How can a small helical protein grip a site made largely of loops? This surface of 7-methyl-GTP pyrophosphatase from Pseudomonadota mixes acidic side chains and exposed backbone with a few hydrophobic residues. A binder must cover the greasy spots while replacing the hydrogen bonds that polar groups otherwise make with water.

The target sequence: MSKYSKHQELVLASSSRYRRALLDMLLLPFRVMPPDIDESPKQDEDANTLVERLASEKAQIVGQHEASALIIGSDQVAVYAGQIVGKPIDREDAISQLELISEGKAELLTSVALLNTLTGHTQAKTVSTLIQFKTLSRPGIEYYLDADKPYDCCGSVRVEGLGITLLKSIRSEDPTAVMGLPMIALVSMLEKEGLDPLMIGSPTTMSEFDASN

The starting design, a 93-residue minibinder: MAERLGLGDREAAERILRAYREAQKGLFKAGFIDIEEVRDAYDSIGDKSSEALRKLKEAIDAYANSGKPSQAEKQRLMYYLRKVARQAARERQ

Predicted complex (target, then binder):
Amino acid sequence: MSKYSKHQELVLASSSRYRRALLDMLLLPFRVMPPDIDESPKQDEDANTLVERLASEKAQIVGQHEASALIIGSDQVAVYAGQIVGKPIDREDAISQLELISEGKAELLTSVALLNTLTGHTQAKTVSTLIQFKTLSRPGIEYYLDADKPYDCCGSVRVEGLGITLLKSIRSEDPTAVMGLPMIALVSMLEKEGLDPLMIGSPTTMSEFDASN
Amino acid sequence: MAERLGLGDREAAERILRAYREAQKGLFKAGFIDIEEVRDAYDSIGDKSSEALRKLKEAIDAYANSGKPSQAEKQRLMYYLRKVARQAARERQ
Repeated sequence: MSKYSKHQELVLASSSRYRRALLDMLLLPFRVMPPDIDESPKQDEDANTLVERLASEKAQIVGQHEASALIIGSDQVAVYAGQIVGKPIDREDAISQLELISEGKAELLTSVALLNTLTGHTQAKTVSTLIQFKTLSRPGIEYYLDADKPYDCCGSVRVEGLGITLLKSIRSEDPTAVMGLPMIALVSMLEKEGLDPLMIGSPTTMSEFDASN
Repeated sequence: MAERLGLGDREAAERILRAYREAQKGLFKAGFIDIEEVRDAYDSIGDKSSEALRKLKEAIDAYANSGKPSQAEKQRLMYYLRKVARQAARERQ
């Protein structure tokens, strides 16, 4: 019972415009339903456990209101020297974050979860992205921040824009993960639920199913 | 209101912001936090009735009482310290 039904909707449990843009790449109709959960870390939770739990919980809280849907949850954290680095609180914090990661390495952990509300089954996977930073000067940092305004990004860097100029290298098995949603993992999860984006909606005779319904 | 969080005093807000920045730097450079600096900033706040400040106190105590703070204890402390510092930054101006 893992086959996608034409009555099961695809729902993105996120308010992130970046994740929405990534999901749009599949050319599938979907709805957006922002989750509302407590994102605080638990007492005995490392970064991997935290990000995977939050992705799953975001999917599950949205799925409570969906009788027949595939729900996508996601979460991302940035880790430098073993420490989680959040979104900056303001411009001065962003300067500090970038000064601290100058010439250093960061790991971005991005998790995706897929919940099938008909079966109750949840898939989850976390993808690591390793970033090496160049030497960053204070004037260069200030120019970057004023130009890109990446204050909604963990670690104060948006790599798909001007932020690419701050990097010495970036390495991941899935280049979309750093942007907020591991699309290769997500496609594999959708396929396991019977939804192949390349084989969507095998034509039935003269009748056709239309997502506008 | 912002004052319900106990951050209406500009000097308390500045101490919290400094404590947050020094804590983040300490974790990056040395792997630990000068917990007494964080506690001093916390103690300077006049109204500690908010949930964020209650959680910050719990995180401070957990860190301080640990002989060797775990990654989870560091993580929770920085999470709540960041929440309070965000409010302090808004209230400073």

All structures and binding changes here are computed predictions, unconfirmed by measurement. Each round edits the incumbent, the best design so far, which meets the target through helices 1 and 4. In every contact described, the binder's residue comes first and its target partners follow.

Problem 1. In helix 1, F28 rests against target Y80, V85 and L100. In helix 4, R82 hydrogen-bonds to the K87 backbone and, like R86, touches I89. What do F28Y, R82E and R86L do?

Solution. The modelled interface deteriorates sharply. Y28 bonds to the L100 backbone, but E82 and L86 only graze the target, and binder Y20 and Q24 lose their bonds to D93. One new bond probably cannot repay these losses.

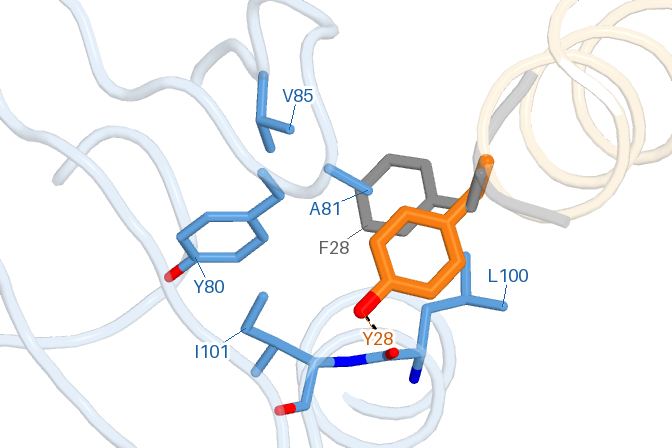
F28Y, with the old side chain gray, the new one orange, and target Y80, A81, V85, L100 and I101 blue. Each close-up shows one of several predicted models, with close polar atoms joined by dashes; the text counts only contacts that most of the models share.

Problem 2. Y20 and Q24 both hydrogen-bond to target D93, while R82 holds the K87 backbone. How do Y20V, Q24F and R82F fare?

Solution. They rank far worse, and no reliable pose emerges. None of the new side chains can donate those hydrogen bonds, a plausible cause.

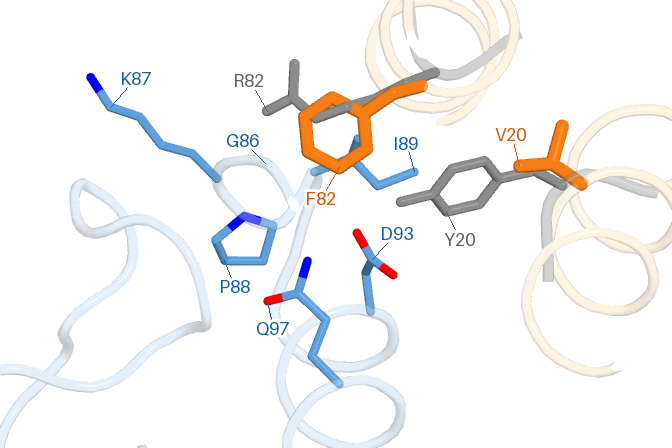
R82F and Y20V, laid onto the earlier pose, near target K87, I89 and D93.

Problem 3. F28 covers the target's L100 patch, Y79 lies along E39, S40 and P41, and R82 bonds to K87. What follows from F28I, Y79Q and R82Y?

Solution. A predicted loss. Q79 bonds to S40 and Y82 keeps the backbone bond, but I28 reaches only Q83 and L100. Reduced packing and the loss of the bonds to target D93 may be responsible.

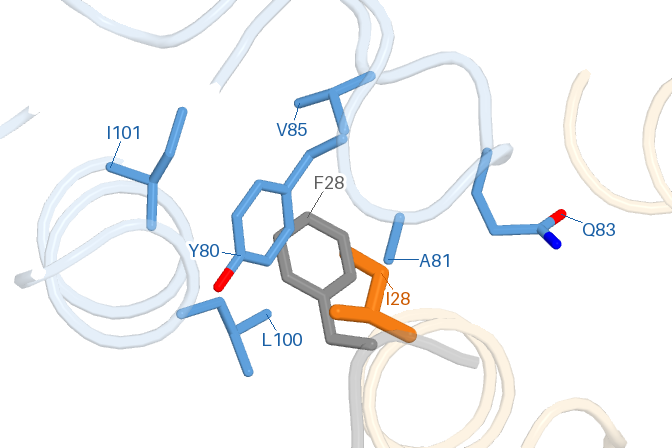
F28I among target Y80, Q83, V85 and L100.

Problem 4. F28 has hydrophobic partners, and Q71 bonds to target Q83 and the G82 backbone. What happens with F28N and Q71E?

Solution. The pair is predicted to be very harmful. N28 retains only L100, and E71 has no lasting contact. Asparagine seems too small and polar for the patch, and glutamate lacks glutamine's hydrogen-bond donor.

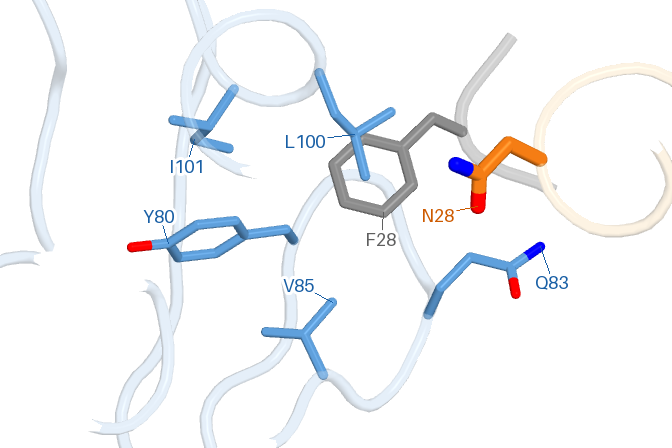
F28N beside target Y80, V85 and L100.

Problem 5. Q24 bonds to target D93, Q71 to G82 and Q83, and R76 to the P41 backbone. Where do Q24R, Q71H and R76D rank?

Solution. Worse than the incumbent. R24 forms a salt bridge with D93 and bonds to S96, but Y20 lets go of D93, and H71 and D76 scarcely reach the target. Aspartate is probably unwelcome beside an acidic loop.

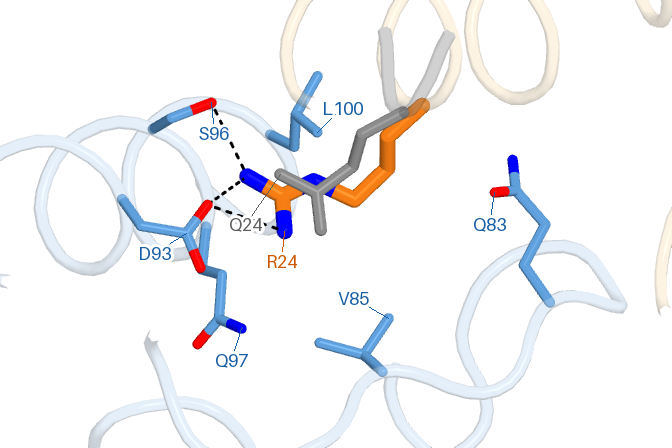
Q24R with target D93, S96, Q97 and L100.

Problem 6. R76 and R82 bond to the target backbone at P41 and K87, and R92 brushes D90. What comes of R76E, R82P and R92E?

Solution. A large predicted loss, with no trustworthy placement of the binder. Proline may disrupt helix 4, and the glutamates may repel the acidic surface.

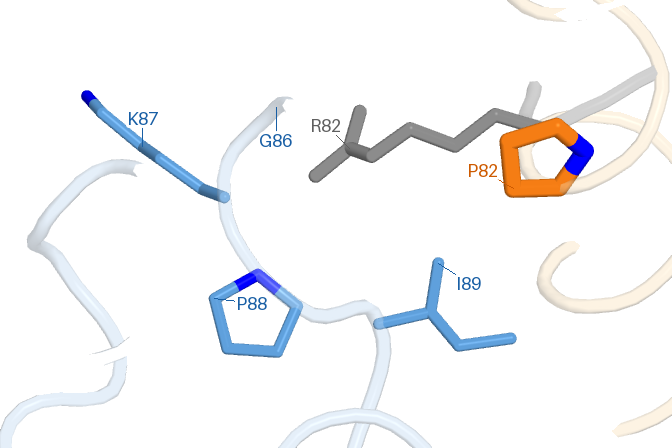
R82P, laid onto the earlier pose, beside target G86, K87, P88 and I89.

Problem 7. The same arginines face target P41, K87 and D90. What about R76H, R82L and R92D?

Solution. The design ranks worse. H76 preserves the P41 bond, but L82 merely packs against I89, and the bonds to target D93 vanish. Lost hydrogen bonds and lost positive charge could both contribute.

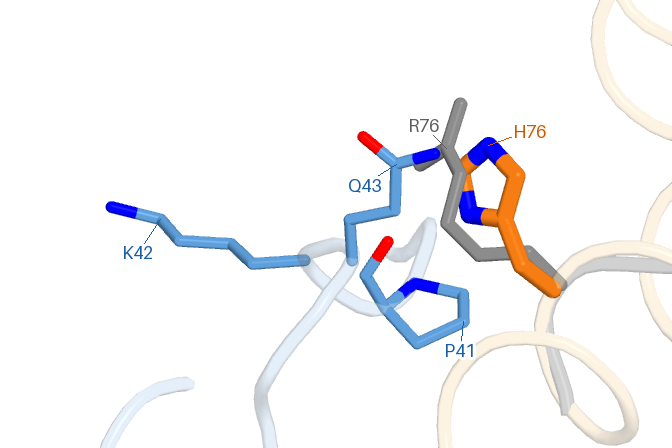
R76H next to target P41, K42 and Q43.

Problem 8. L17 grazes target I89, while F28 spans target Y80, V85 and L100. How do L17Y and F28T affect the interface?

Solution. It deteriorates in the model. Y17 gains a bond to D90, yet T28 touches only L100, and the Q24 bond to D93 and Q71 bond to Q83 disappear. Threonine likely leaves the patch underfilled.

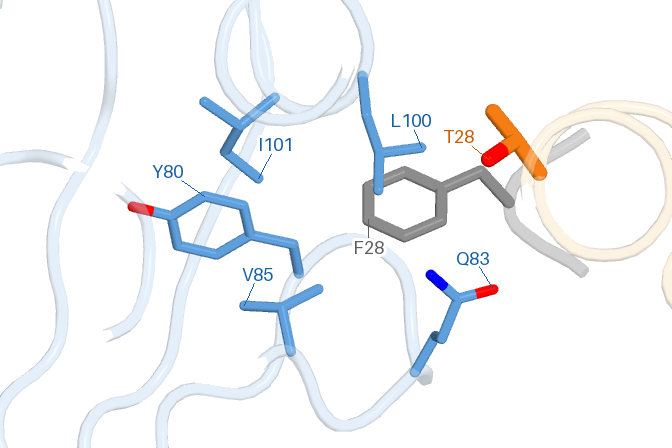
F28T facing target Y80, V85 and L100.

Problem 9. Q71 bonds to target G82 and Q83, while R76 and Y79 hold the loop around P41. What is the effect of Q71N, R76D and Y79H?

Solution. The variant ranks far worse. Its pose is too uncertain to read, though weakening several helix 4 contacts together is a reasonable guess.

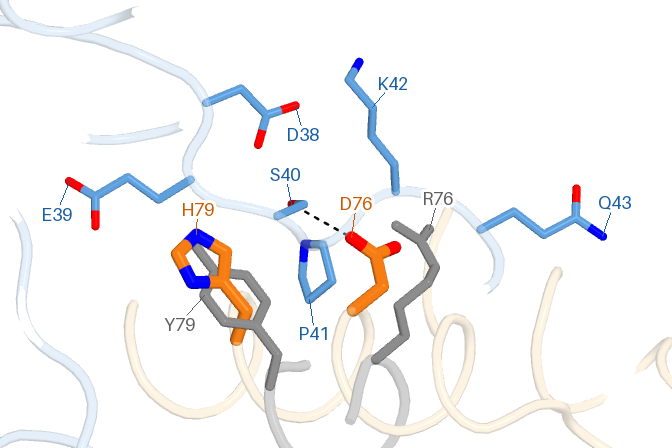
Y79H and R76D along the target loop from D38 to Q43.

Problem 10. K74 lightly touches target Q83, as A85 does I89. What do K74S and A85W bring?

Solution. They are predicted to be harmful. W85 leans on I89 and S74 has no stable partner. The binder shifts, separating Q24 from D93 and F28 from target Y80, perhaps to accommodate the bulky tryptophan.

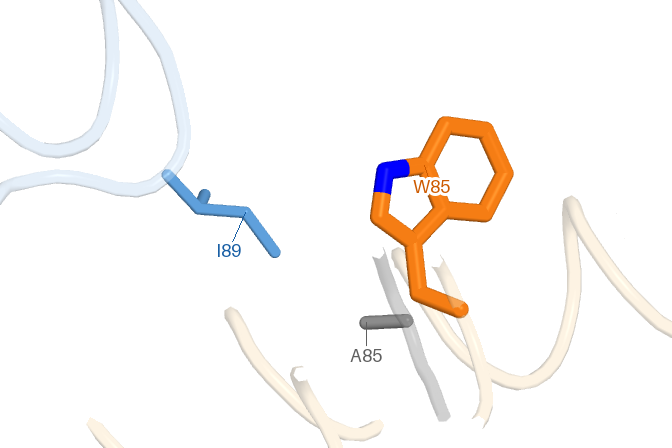
A85W by target I89, with the old binder laid onto the new pose.

Problem 11. K25 just reaches target L100, and F28 sits on target Y80, V85 and L100. How do K25R and F28I compare with the incumbent?

Solution. They rank better, and both are carried forward. R25 and binder K29 now pack against L100, I28 touches target Y80 and L100, and Q24 adds a bond to Q97. Helix 1 may settle more snugly, although F28I also appears in the losing round 3 and neither edit is isolated.

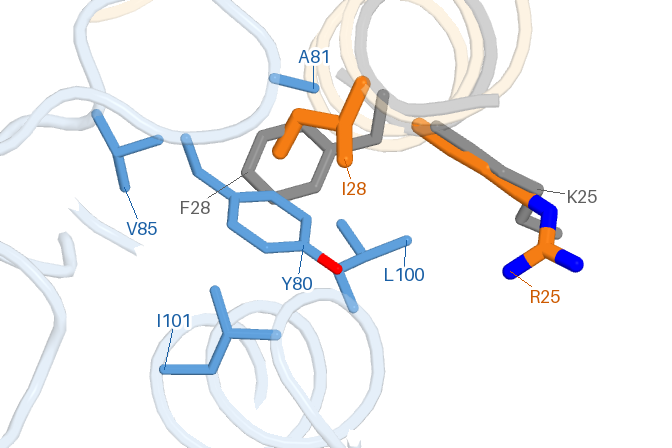
F28I and K25R around target Y80, V85 and L100.

Problem 12. Q24 now bonds to target D93 and Q97, I28 meets target Y80 and L100, and A72 touches Q43 and D44. What results from Q24S, I28L and A72P?

Solution. A large predicted loss. L28 packs broadly and P72 meets D44 and E45, but S24 makes neither of glutamine's bonds. Serine is presumably too short.

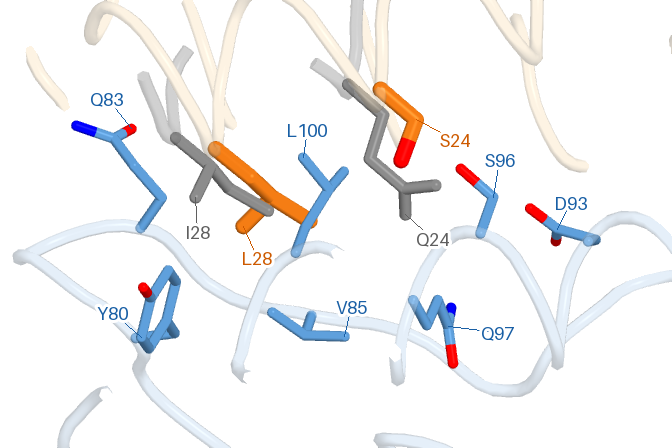
I28L and Q24S with target Y80, V85, D93, Q97 and L100.

Problem 13. R25 lies against target L100, and R82 bonds to the K87 backbone. How does the design respond to R25M and R82Y?

Solution. The modelled interface deteriorates. Both replacements preserve those contacts, so local packing does not explain it. The cost may lie with Y20 and Q24, which lose their bonds to D93.

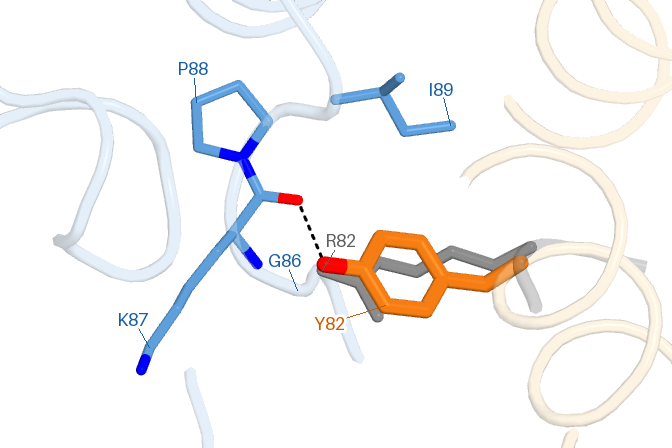
R82Y alongside target G86, K87, P88 and I89.

Problem 14. L17 and A85 skim target I89, and L27 rests on Q83. What should L17V, L27F and A85E do?

Solution. They rank far worse. The pose moves, V17 stays marginal, F27 finds no steady partner, and E85 lands on I89 close to D90. Repulsion between those carboxylates probably contributes.

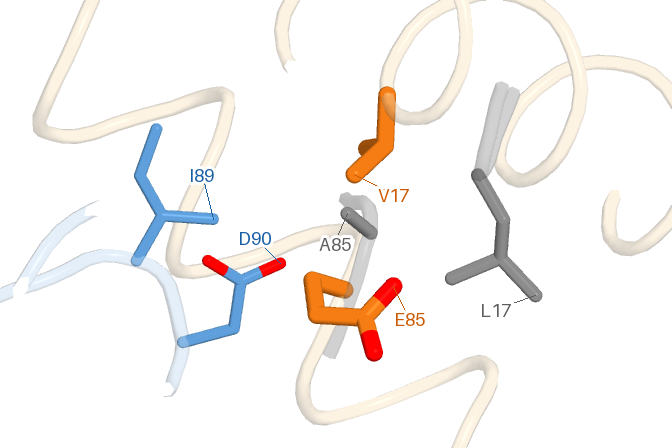
A85E and L17V near target I89 and D90, with the old binder laid onto the new pose.

Problem 15. I28 touches target Y80 and L100, Q71 bonds to G82 and Q83, and the binder's own Y80 bonds to S40. What follows I28Q, Q71E and Y80F?

Solution. The modelled interface deteriorates greatly. Q28 keeps only L100, E71 hardly meets G82, and F80 touches S40 without bonding. As in round 4, a polar residue at 28 and an acid at 71 are the likely liabilities.

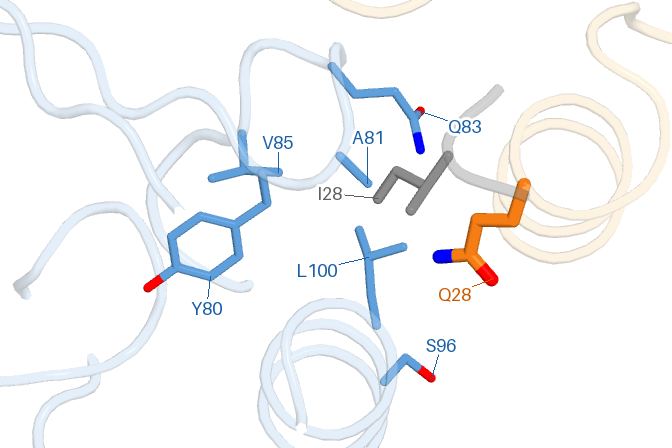
I28Q amid target Y80, V85 and L100.

Problem 16. K29 touches target L100, Q75 packs against P41 and I84 and bonds to the E45 backbone, and A89 brushes I89 and D90. How do K29R, Q75N and A89V fare?

Solution. They give a predicted gain, and all three enter the incumbent. R29 keeps L100, N75 keeps the packing without the bond, and V89 settles onto target I89 and D90. Valine's modest extra bulk may fill a gap, but its share cannot be separated.

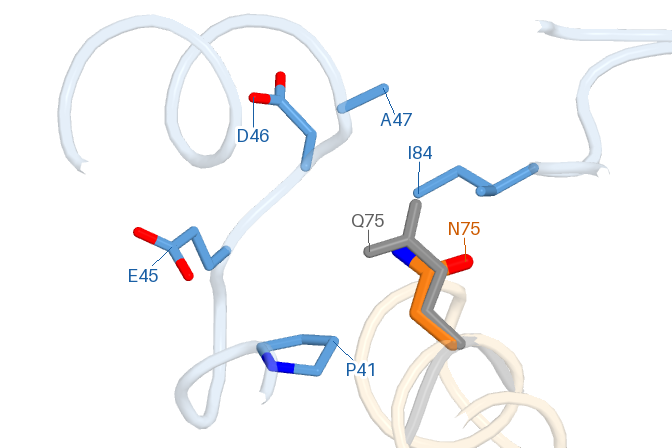
Q75N with target P41, E45 and I84.

Problem 17. I28 contacts target Y80 and L100, A72 contacts Q43 and D44, and binder Y80 bonds to S40. What do I28L, A72P and Y80F change?

Solution. They are predicted to be harmless, ranking about level, and the incumbent stays. L28 adds Q83 and V85, and P72 adds E45, perhaps offsetting the lost bonds to target S40 and K87. This points to Q24S as the main trouble in round 12, although the backgrounds differ.

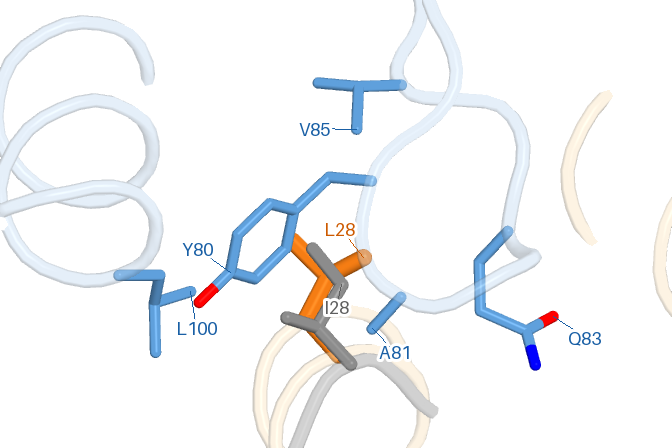
I28L against target Y80, Q83, V85 and L100.

Problem 18. I28 sits on the target's L100 patch, while binder Y79 and Y80 line the loop around S40. What about I28V, Y79L and Y80S?

Solution. The predicted loss is large. The binder shifts, V28 keeps only L100, L79 meets P41 and I84, and S80 makes no consistent contact. The smaller side chains probably cannot support the earlier pose.

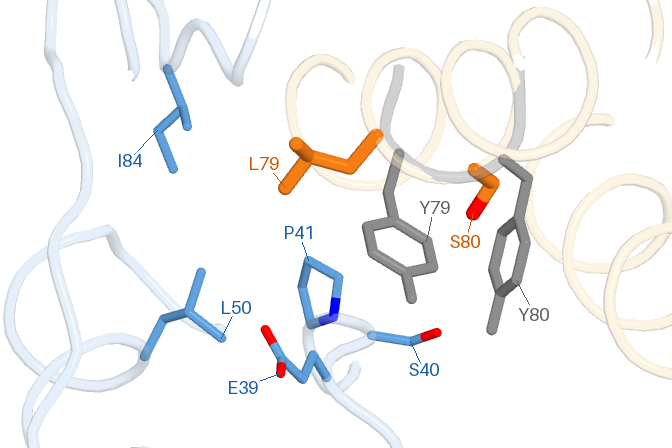
Y79L and Y80S near target E39, S40, P41 and I84.

The best design comes from round 16. It carries K25R, F28I, K29R, Q75N and A89V, ranks far better than the start, and has a confidently predicted interface.

Its sequence: MAERLGLGDREAAERILRAYREAQRGLIRAGFIDIEEVRDAYDSIGDKSSEALRKLKEAIDAYANSGKPSQAEKNRLMYYLRKVARQAVRERQ

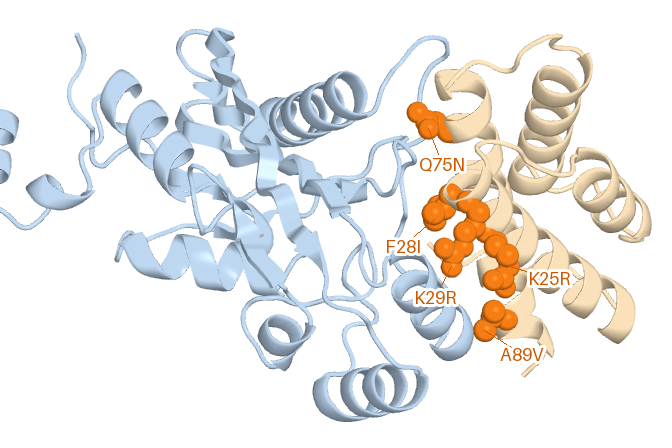
The final complex, with the target pale blue, the binder pale orange, and side chains that differ from the start as orange spheres.

On helix 1, the predictions favor side chains long enough to hydrogen-bond to the target helix: Y20 to D93, and Q24 to D93 and Q97. Many losing variants give up a bond to D93, even through edits elsewhere. Around target L100, they favor isoleucine or leucine at binder position 28, flanked by long side chains such as R25 and R29.

On helix 4, they favor Q71 bonding to Q83, R76 and R82 bonding to the backbone at P41 and K87, and N75 packing against P41 and I84. Aromatic rings at binder positions 79 and 80 line the target's S40 loop, while R86 and V89 cover target I89.

Because the edits come in groups, each preference is an inference. With that caution, the predictions favor avoiding small or polar residues at binder position 28, a short side chain at 24, the loss of the rings at 79 and 80, great bulk at 85, and new acids facing this already acidic site.